Engineer: The target is a DUF6894 family protein from Sphingomonas: MPRYRLHLRNEHIDSPDQEGVDLPDLHAARAMAVAGIRDVLAHEVQKGAIDLRGHVDITDDSGGVLETIQFRNAALVIGDSRPQSD

The starting nanobody, numbered sequentially, is: QVQLQESGGGLVQAGSSLRLACAATGSTFRIFLMGWYRQAPGKQRGMVAIILSDGSAEYADSVKGRFTISRDNAKNTVYLQMNSLKPEDTATYYCHAVVRPLGSRRRSYQSYWGQGTQVTVSS

Backbone model:
Amino acid sequence: MPRYRLHLRNEHIDSPDQEGVDLPDLHAARAMAVAGIRDVLAHEVQKGAIDLRGHVDITDDSGGVLETIQFRNAALVIGDSRPQSD
Amino acid sequence: QVQLQESGGGLVQAGSSLRLACAATGSTFRIFLMGWYRQAPGKQRGMVAIILSDGSAEYADSVKGRFTISRDNAKNTVYLQMNSLKPEDTATYYCHAVVRPLGSRRRSYQSYWGQGTQVTVSS
């Protein structure tokens, strides 16, 4: 199985994935990135806020970026009539 | 360790339905995601469906509208309902899971495969 790394990033924060995870394909890597983002958002909501400006970079083991998943795109926000900024 | 046990495969006629099940057993784990993959002779193993813990799902284009993945979190079991089966669906179907051991402080996600269950669709 290929090894993927899922790095949390924004303009101010770089939280690299030092271990990685063996996954069968990019479909599994994408699903895991979305689940991980949702875990982060769930934890932060306990502190009264959600910062949707971050993203996860999915890389191979050599560091090549295969796909980027925006926090904003990992969960549907319902009941907020304000325009969202990327 | 975690063991994945598939069931529900068999030989059926085209147009029939089957329901596959995959039960996760073993040491105490939290299931992070589960999915179904399939491999026909001479082909690479390919994604069929993936389901997250919240029930959201992704499907391969070739099965969308015919197959439905679901999960029972209380039983640590994922299901694949396969409707309108075609001879092209003939393959060994493998369950895949990503788990996180309870109590671990590391990012210690681990992938597991089941042994596979054969689905054969005759015309």

Analyst: Every structure and outcome here is a computed prediction, and none is measured in an assay.

Engineer: What happens with F to Y at position 32, L to F at position 52 and S to M at position 111?

Analyst: The predicted effect is strongly negative. Originally, F32 lies against target M32 and A35, L52 against target A31, and S111 against target M1. All three grow, possibly crowding the interface, but the variant has no reliable pose to inspect.

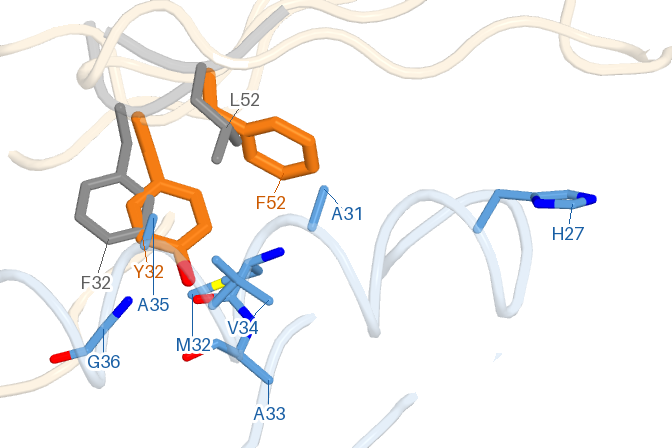
F to Y at position 32 and L to F at position 52, superimposed on the earlier pose near target A31, M32 and A35, with old side chains gray, new ones orange and target residues blue. In every panel, a dashed line is a polar contact in that particular model; only those that persist from model to model count as bonds in the text.

Engineer: And L to R at position 52, with S to G at position 111?

Analyst: The modelled interface deteriorates. R52 hydrogen-bonds to the target's A31 backbone but brings positive charge near its R38, suggesting repulsion. G111 gives up serine's contact with target M1 and hydrogen bond to the D22 backbone.

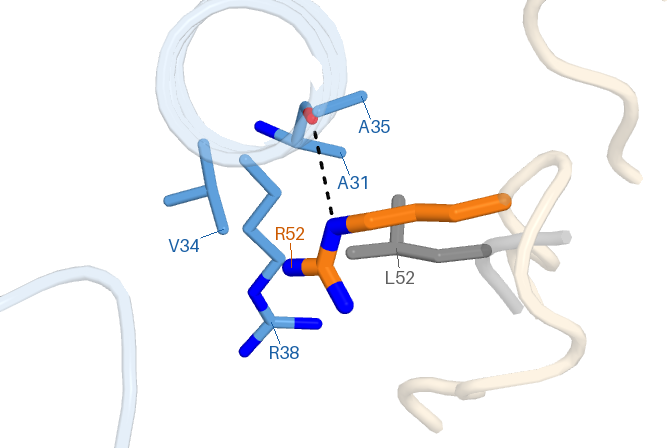
L to R at position 52, beside target A31, V34 and R38.

Engineer: What about L to D at positions 33 and 52, plus H to L at position 96?

Analyst: The predicted effect is severely negative, with no trustworthy pose. Both leucines had covered target A31, a nonpolar patch where burying charges is probably costly. Replacing H96, which rested on target P24, may also contribute.

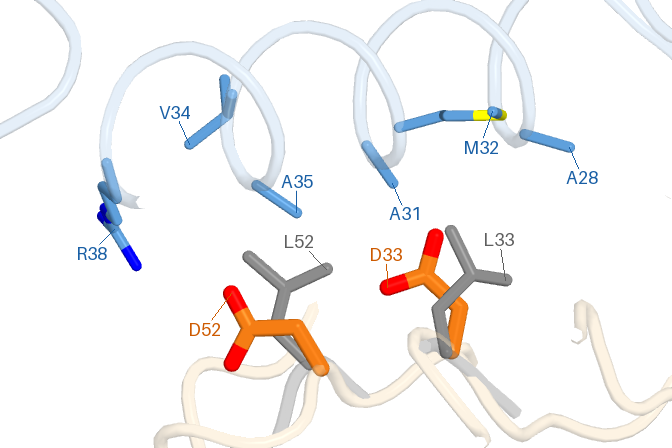
L to D at positions 33 and 52, superimposed on the earlier pose near target A31 and M32.

Engineer: S to D at position 56, in CDR2?

Analyst: The modelled interface improves, making this the running best. Serine's hydrogen bond to target R38 becomes a salt bridge. The binder's D54 already pairs with that arginine, so a second carboxylate plausibly adds attraction.

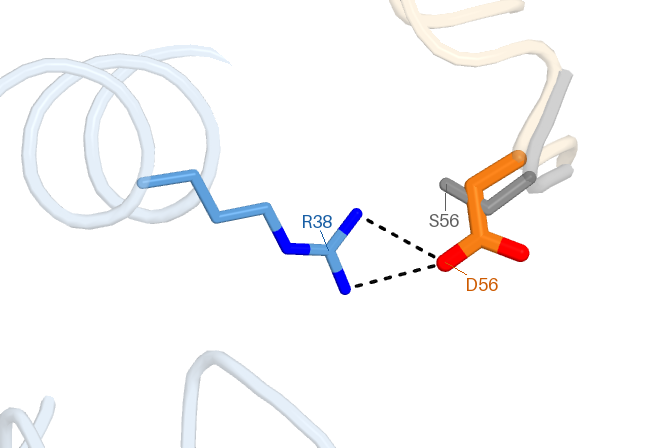
S to D at position 56, beside target R38.

Engineer: Next, F to W at position 32 and V to A at position 99?

Analyst: The predicted effect is positive, and both carry forward. W32 keeps phenylalanine's contacts on the target helix, reaches its D39 and hydrogen-bonds to its M32 backbone. Position 99 makes no lasting contact either way. Tryptophan's larger ring may help, though neither mutation is isolated.

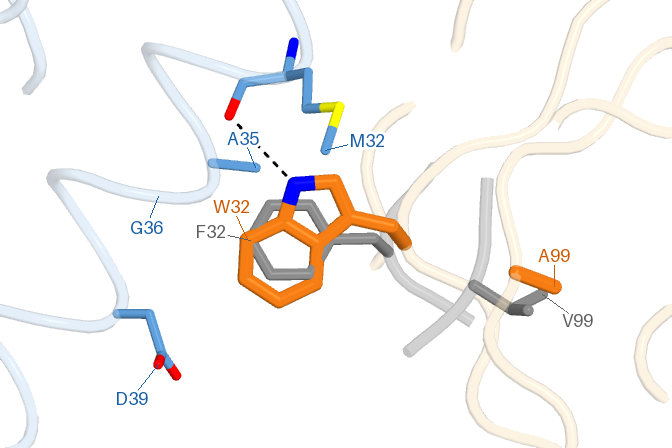
F to W at position 32 and V to A at position 99, with target M32, A35 and D39.

Engineer: How does A to P at position 57 fare?

Analyst: The modelled interface deteriorates. Neither residue holds the target, yet the binder's W32 and L33 slip off target M32. Proline may distort the CDR2 backbone.

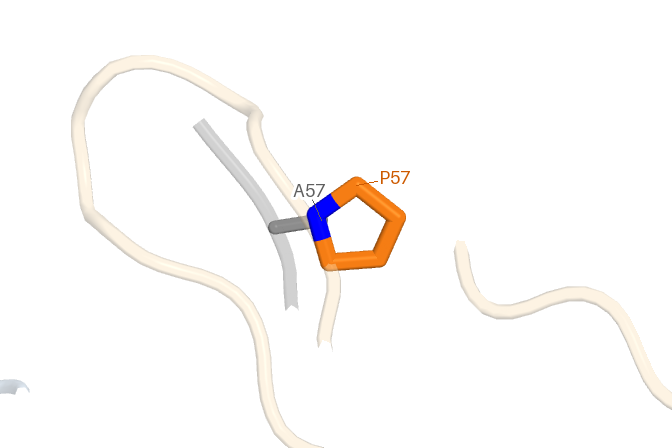
A to P at position 57, with no target residue close enough to draw.

Engineer: D to Y at position 54, together with R to H at position 107?

Analyst: The predicted effect is negative, and the pose changes. Y54 trades the salt bridge with target R38 for contact with A35. Position 107 only grazes the target before and after, so the lost charge pairing is the likelier cause.

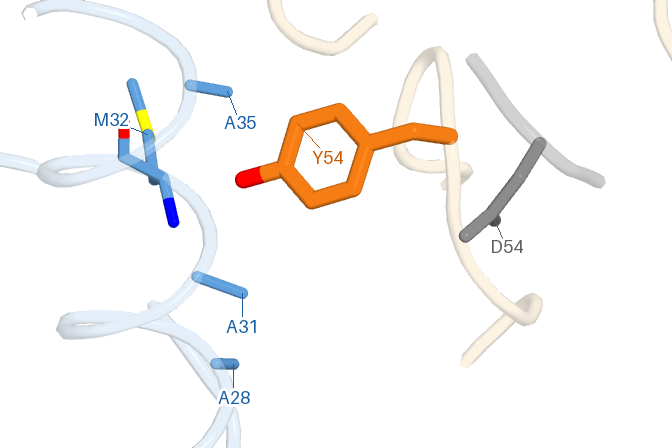
D to Y at position 54 near target A31 and A35, with the old binder superimposed on the new pose.

Engineer: What follows from H to P at position 96 and S to T at position 111?

Analyst: The modelled interface deteriorates sharply. T111 preserves serine's contacts and adds target P24, whereas P96 loses histidine's hold on that residue. Suspicion falls on the proline, which could also disrupt the strand entering CDR3.

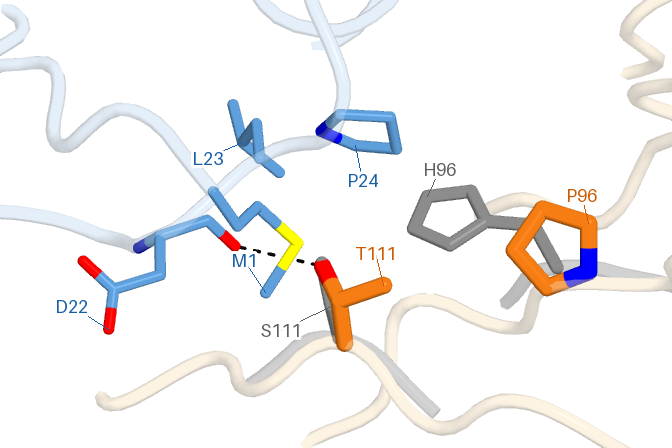
H to P at position 96 and S to T at position 111, with target M1, D22 and P24.

Engineer: L to V at position 33, in CDR1?

Analyst: The predicted effect is neutral, so leucine stays. Valine keeps target A31 but no longer reaches its M32. A shorter nonpolar side chain appears tolerable.

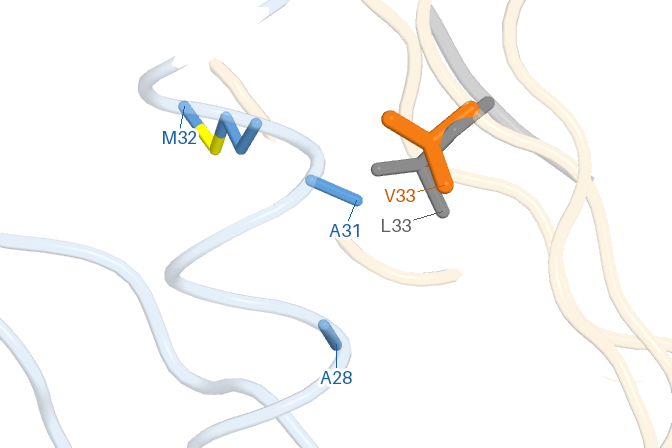
L to V at position 33, beside target A31 and M32.

Engineer: Take I to N at position 50, E to T at position 58 and H to M at position 96.

Analyst: The predicted effect is strongly negative. Polar N50 only skims target H27 and A28, where isoleucine packed. T58 loses the hydrogen bond to target H27 and salt bridge to R30, while M96 hardly reaches target P24. These losses cannot be weighed separately.

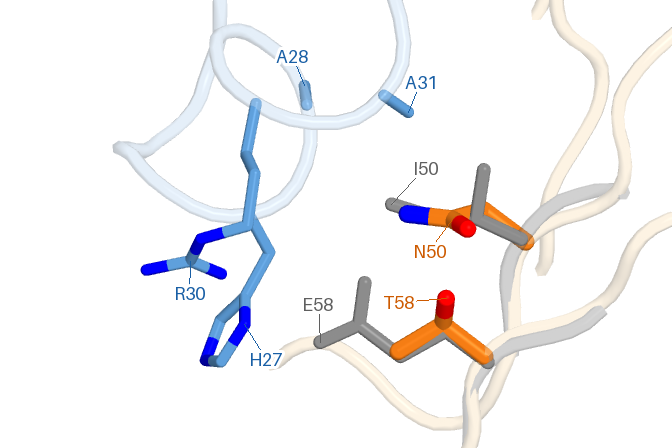
I to N at position 50 and E to T at position 58, with target H27, A28 and R30.

Engineer: S to V at position 108, in CDR3?

Analyst: The modelled interface holds level, and the running best stands. Serine's hydrogen bonds to target E19 give way to a glancing contact, suggesting they contribute little.

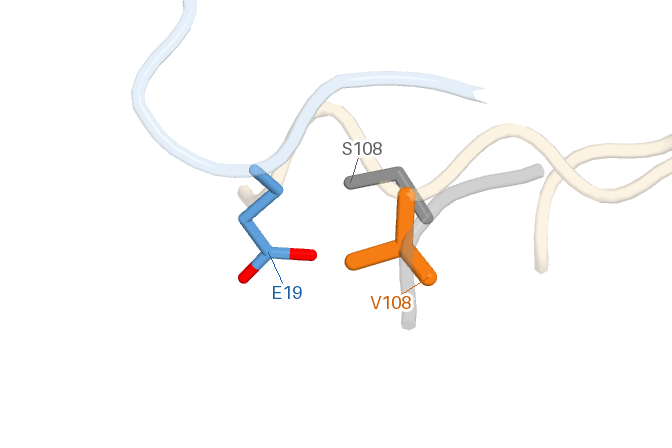
S to V at position 108, beside target E19.

Engineer: How about D to E at position 54 and D to Y at position 56?

Analyst: The modelled interface deteriorates. The pose shifts and both salt bridges to target R38 vanish: E54 merely brushes it, and Y56 settles on target A31. Keeping one negative charge nearby seems insufficient.

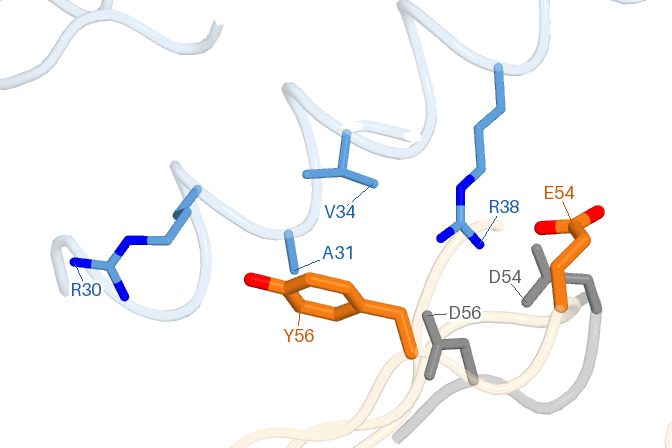
D to E at position 54 and D to Y at position 56, with target A31 and R38.

Engineer: And L to Y at position 33?

Analyst: The predicted effect is heavily negative. Tyrosine adds target A28 to leucine's contacts, but the binder's I50 loses that residue and its S111 loses target M1. Since valine is tolerated, the ring may be too bulky for this spot.

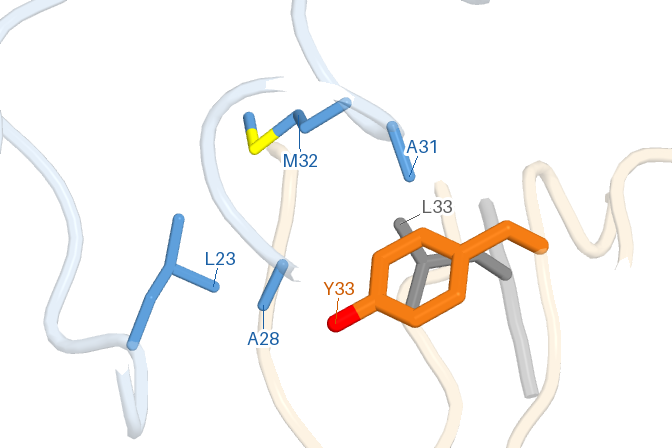
L to Y at position 33, with target A28, A31 and M32.

Engineer: W to P at position 32, G to R at position 103 and S to V at position 108?

Analyst: The modelled interface improves, and all three enter the running best. P32 retains only target M32 from tryptophan's broad footprint. Position 103 stays clear of the target, and V108 packs against target E19 instead of hydrogen-bonding. The contacts don't explain the gain. Proline might stiffen CDR1, but only valine has appeared alone, with no effect.

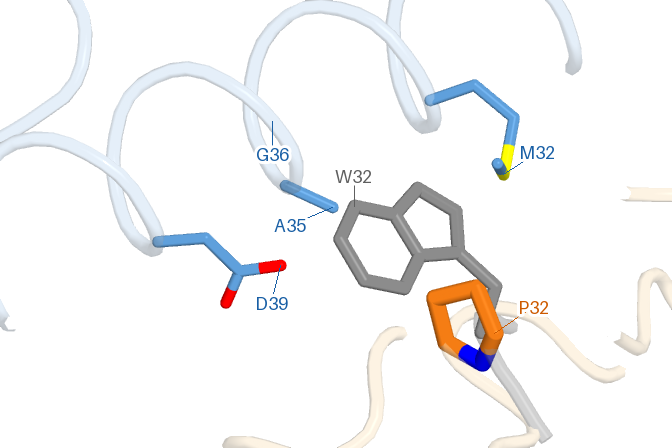
W to P at position 32, with target M32, A35 and D39.

Engineer: Now P to S at position 32, D to H at position 56 and Y to V at position 109?

Analyst: The predicted effect is strongly negative, with a shifted pose. S32 and V109 still touch target M32, but H56 abandons the salt bridge to target R38. That fits a need for aspartate, though the other mutations may share responsibility.

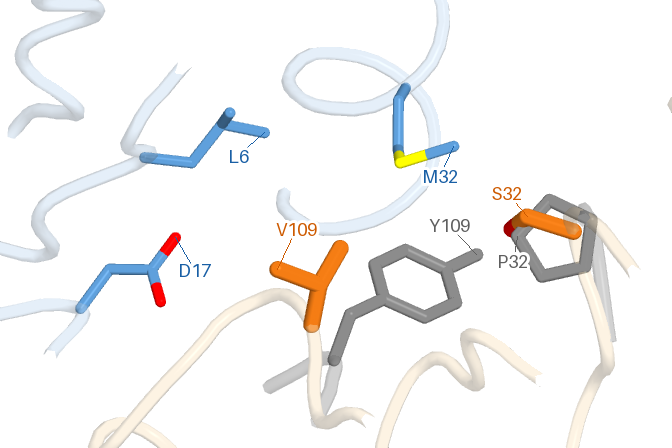
P to S at position 32 and Y to V at position 109 near target L6 and M32, with the old binder superimposed on the new pose.

Engineer: What of D to Q at position 54, E to T at position 58 and V to N at position 98?

Analyst: The modelled interface deteriorates greatly. Q54 reduces the salt bridge with target R38 to a hydrogen bond, and T58 loses the one with target R30. N98 puts a polar amide against target L23 and M32, where nonpolar valine probably suits better.

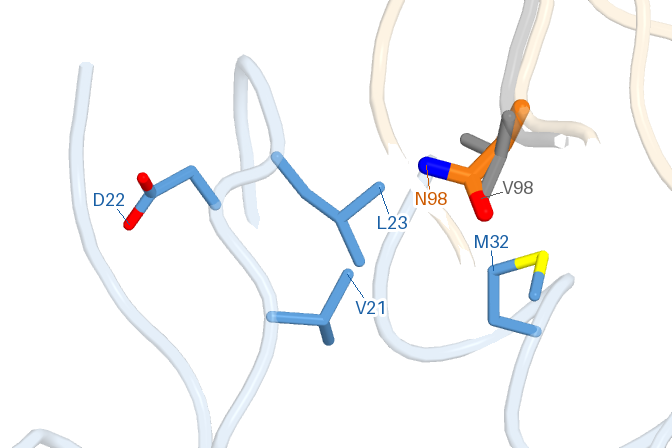
V to N at position 98, beside target L23 and M32.

Engineer: T to N at position 28 and E to D at position 58?

Analyst: The predicted effect is negligible, so neither is kept. Position 28 stays off the target. The shorter D58 loses the bonds to target H27 and R30, suggesting they are dispensable, at least while the charge remains.

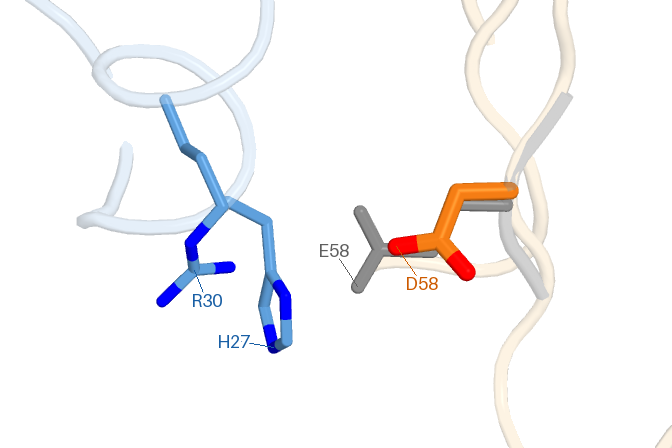
E to D at position 58, beside target H27 and R30.

Engineer: L to F at position 52, by itself?

Analyst: The modelled interface deteriorates. Phenylalanine leaves target A31 for V34 and A35, the pose shifts, and the binder's P32 and L33 come off target M32. The ring seems to push the binder out of register.

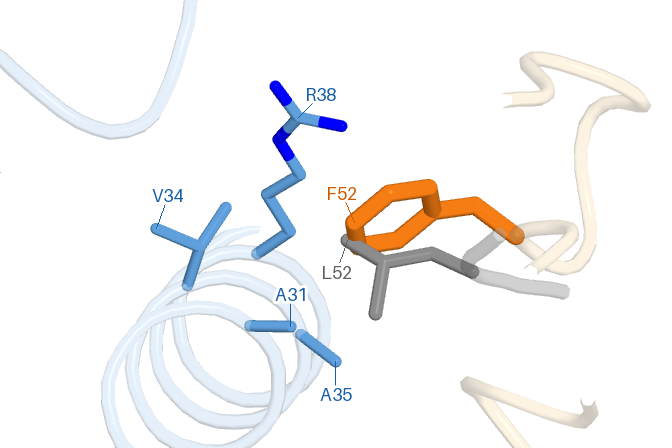
L to F at position 52, with target A31, V34 and A35.

Engineer: E to D at position 58, R to P at position 105 and Q to H at position 110?

Analyst: The modelled interface is essentially unchanged, and the running best stays. D58 again only grazes target H27. Position 105 has no stable contact either way, and H110 loses just a faint touch on target V21.

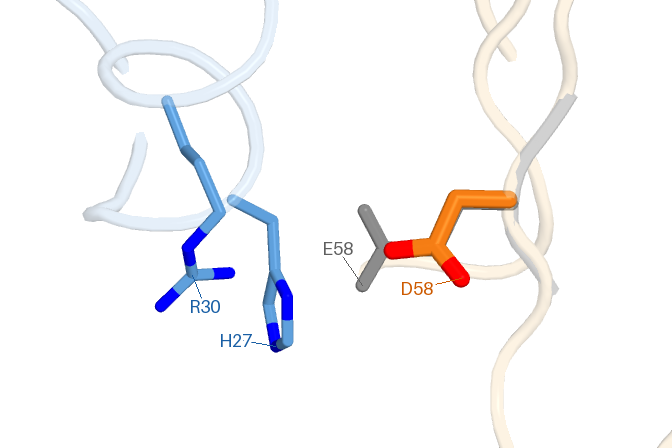
E to D at position 58, with target H27 and R30.

Engineer: Which design comes out best overall?

Analyst: The one carrying P32, D56, A99, R103 and V108, whose predicted interface is confident and greatly improved over the start: QVQLQESGGGLVQAGSSLRLACAATGSTFRIPLMGWYRQAPGKQRGMVAIILSDGDAEYADSVKGRFTISRDNAKNTVYLQMNSLKPEDTATYYCHAVARPLRSRRRVYQSYWGQGTQVTVSS

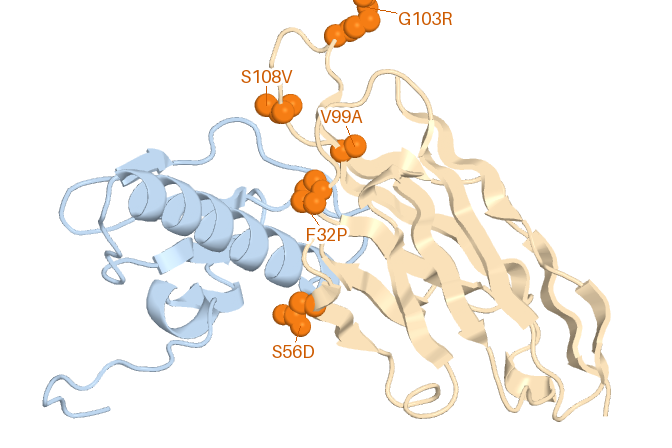
The final complex, with the target pale blue, the binder pale orange and side chains that differ from the start as orange spheres.

Engineer: What does this target want from a binder?

Analyst: The predictions favor aspartates at binder positions 54 and 56, facing target R38, and modest nonpolar side chains over its A31 and M32: leucine or valine at 33, leucine at 52 and probably valine at 98. Proline or tryptophan appears workable at 32. Binder I50 and an acidic residue at 58 flank target H27, while H96 and S111 hold the target's P24 and M1. Framework Y37, M47 and W113 also make contact but are never varied.

The predictions disfavor aromatic rings at 33 and 52 and proline at 57. Less certainly, since these mutations come in combinations, they argue against charges at 33 or 52, losing either aspartate at 54 or 56, and replacing H96.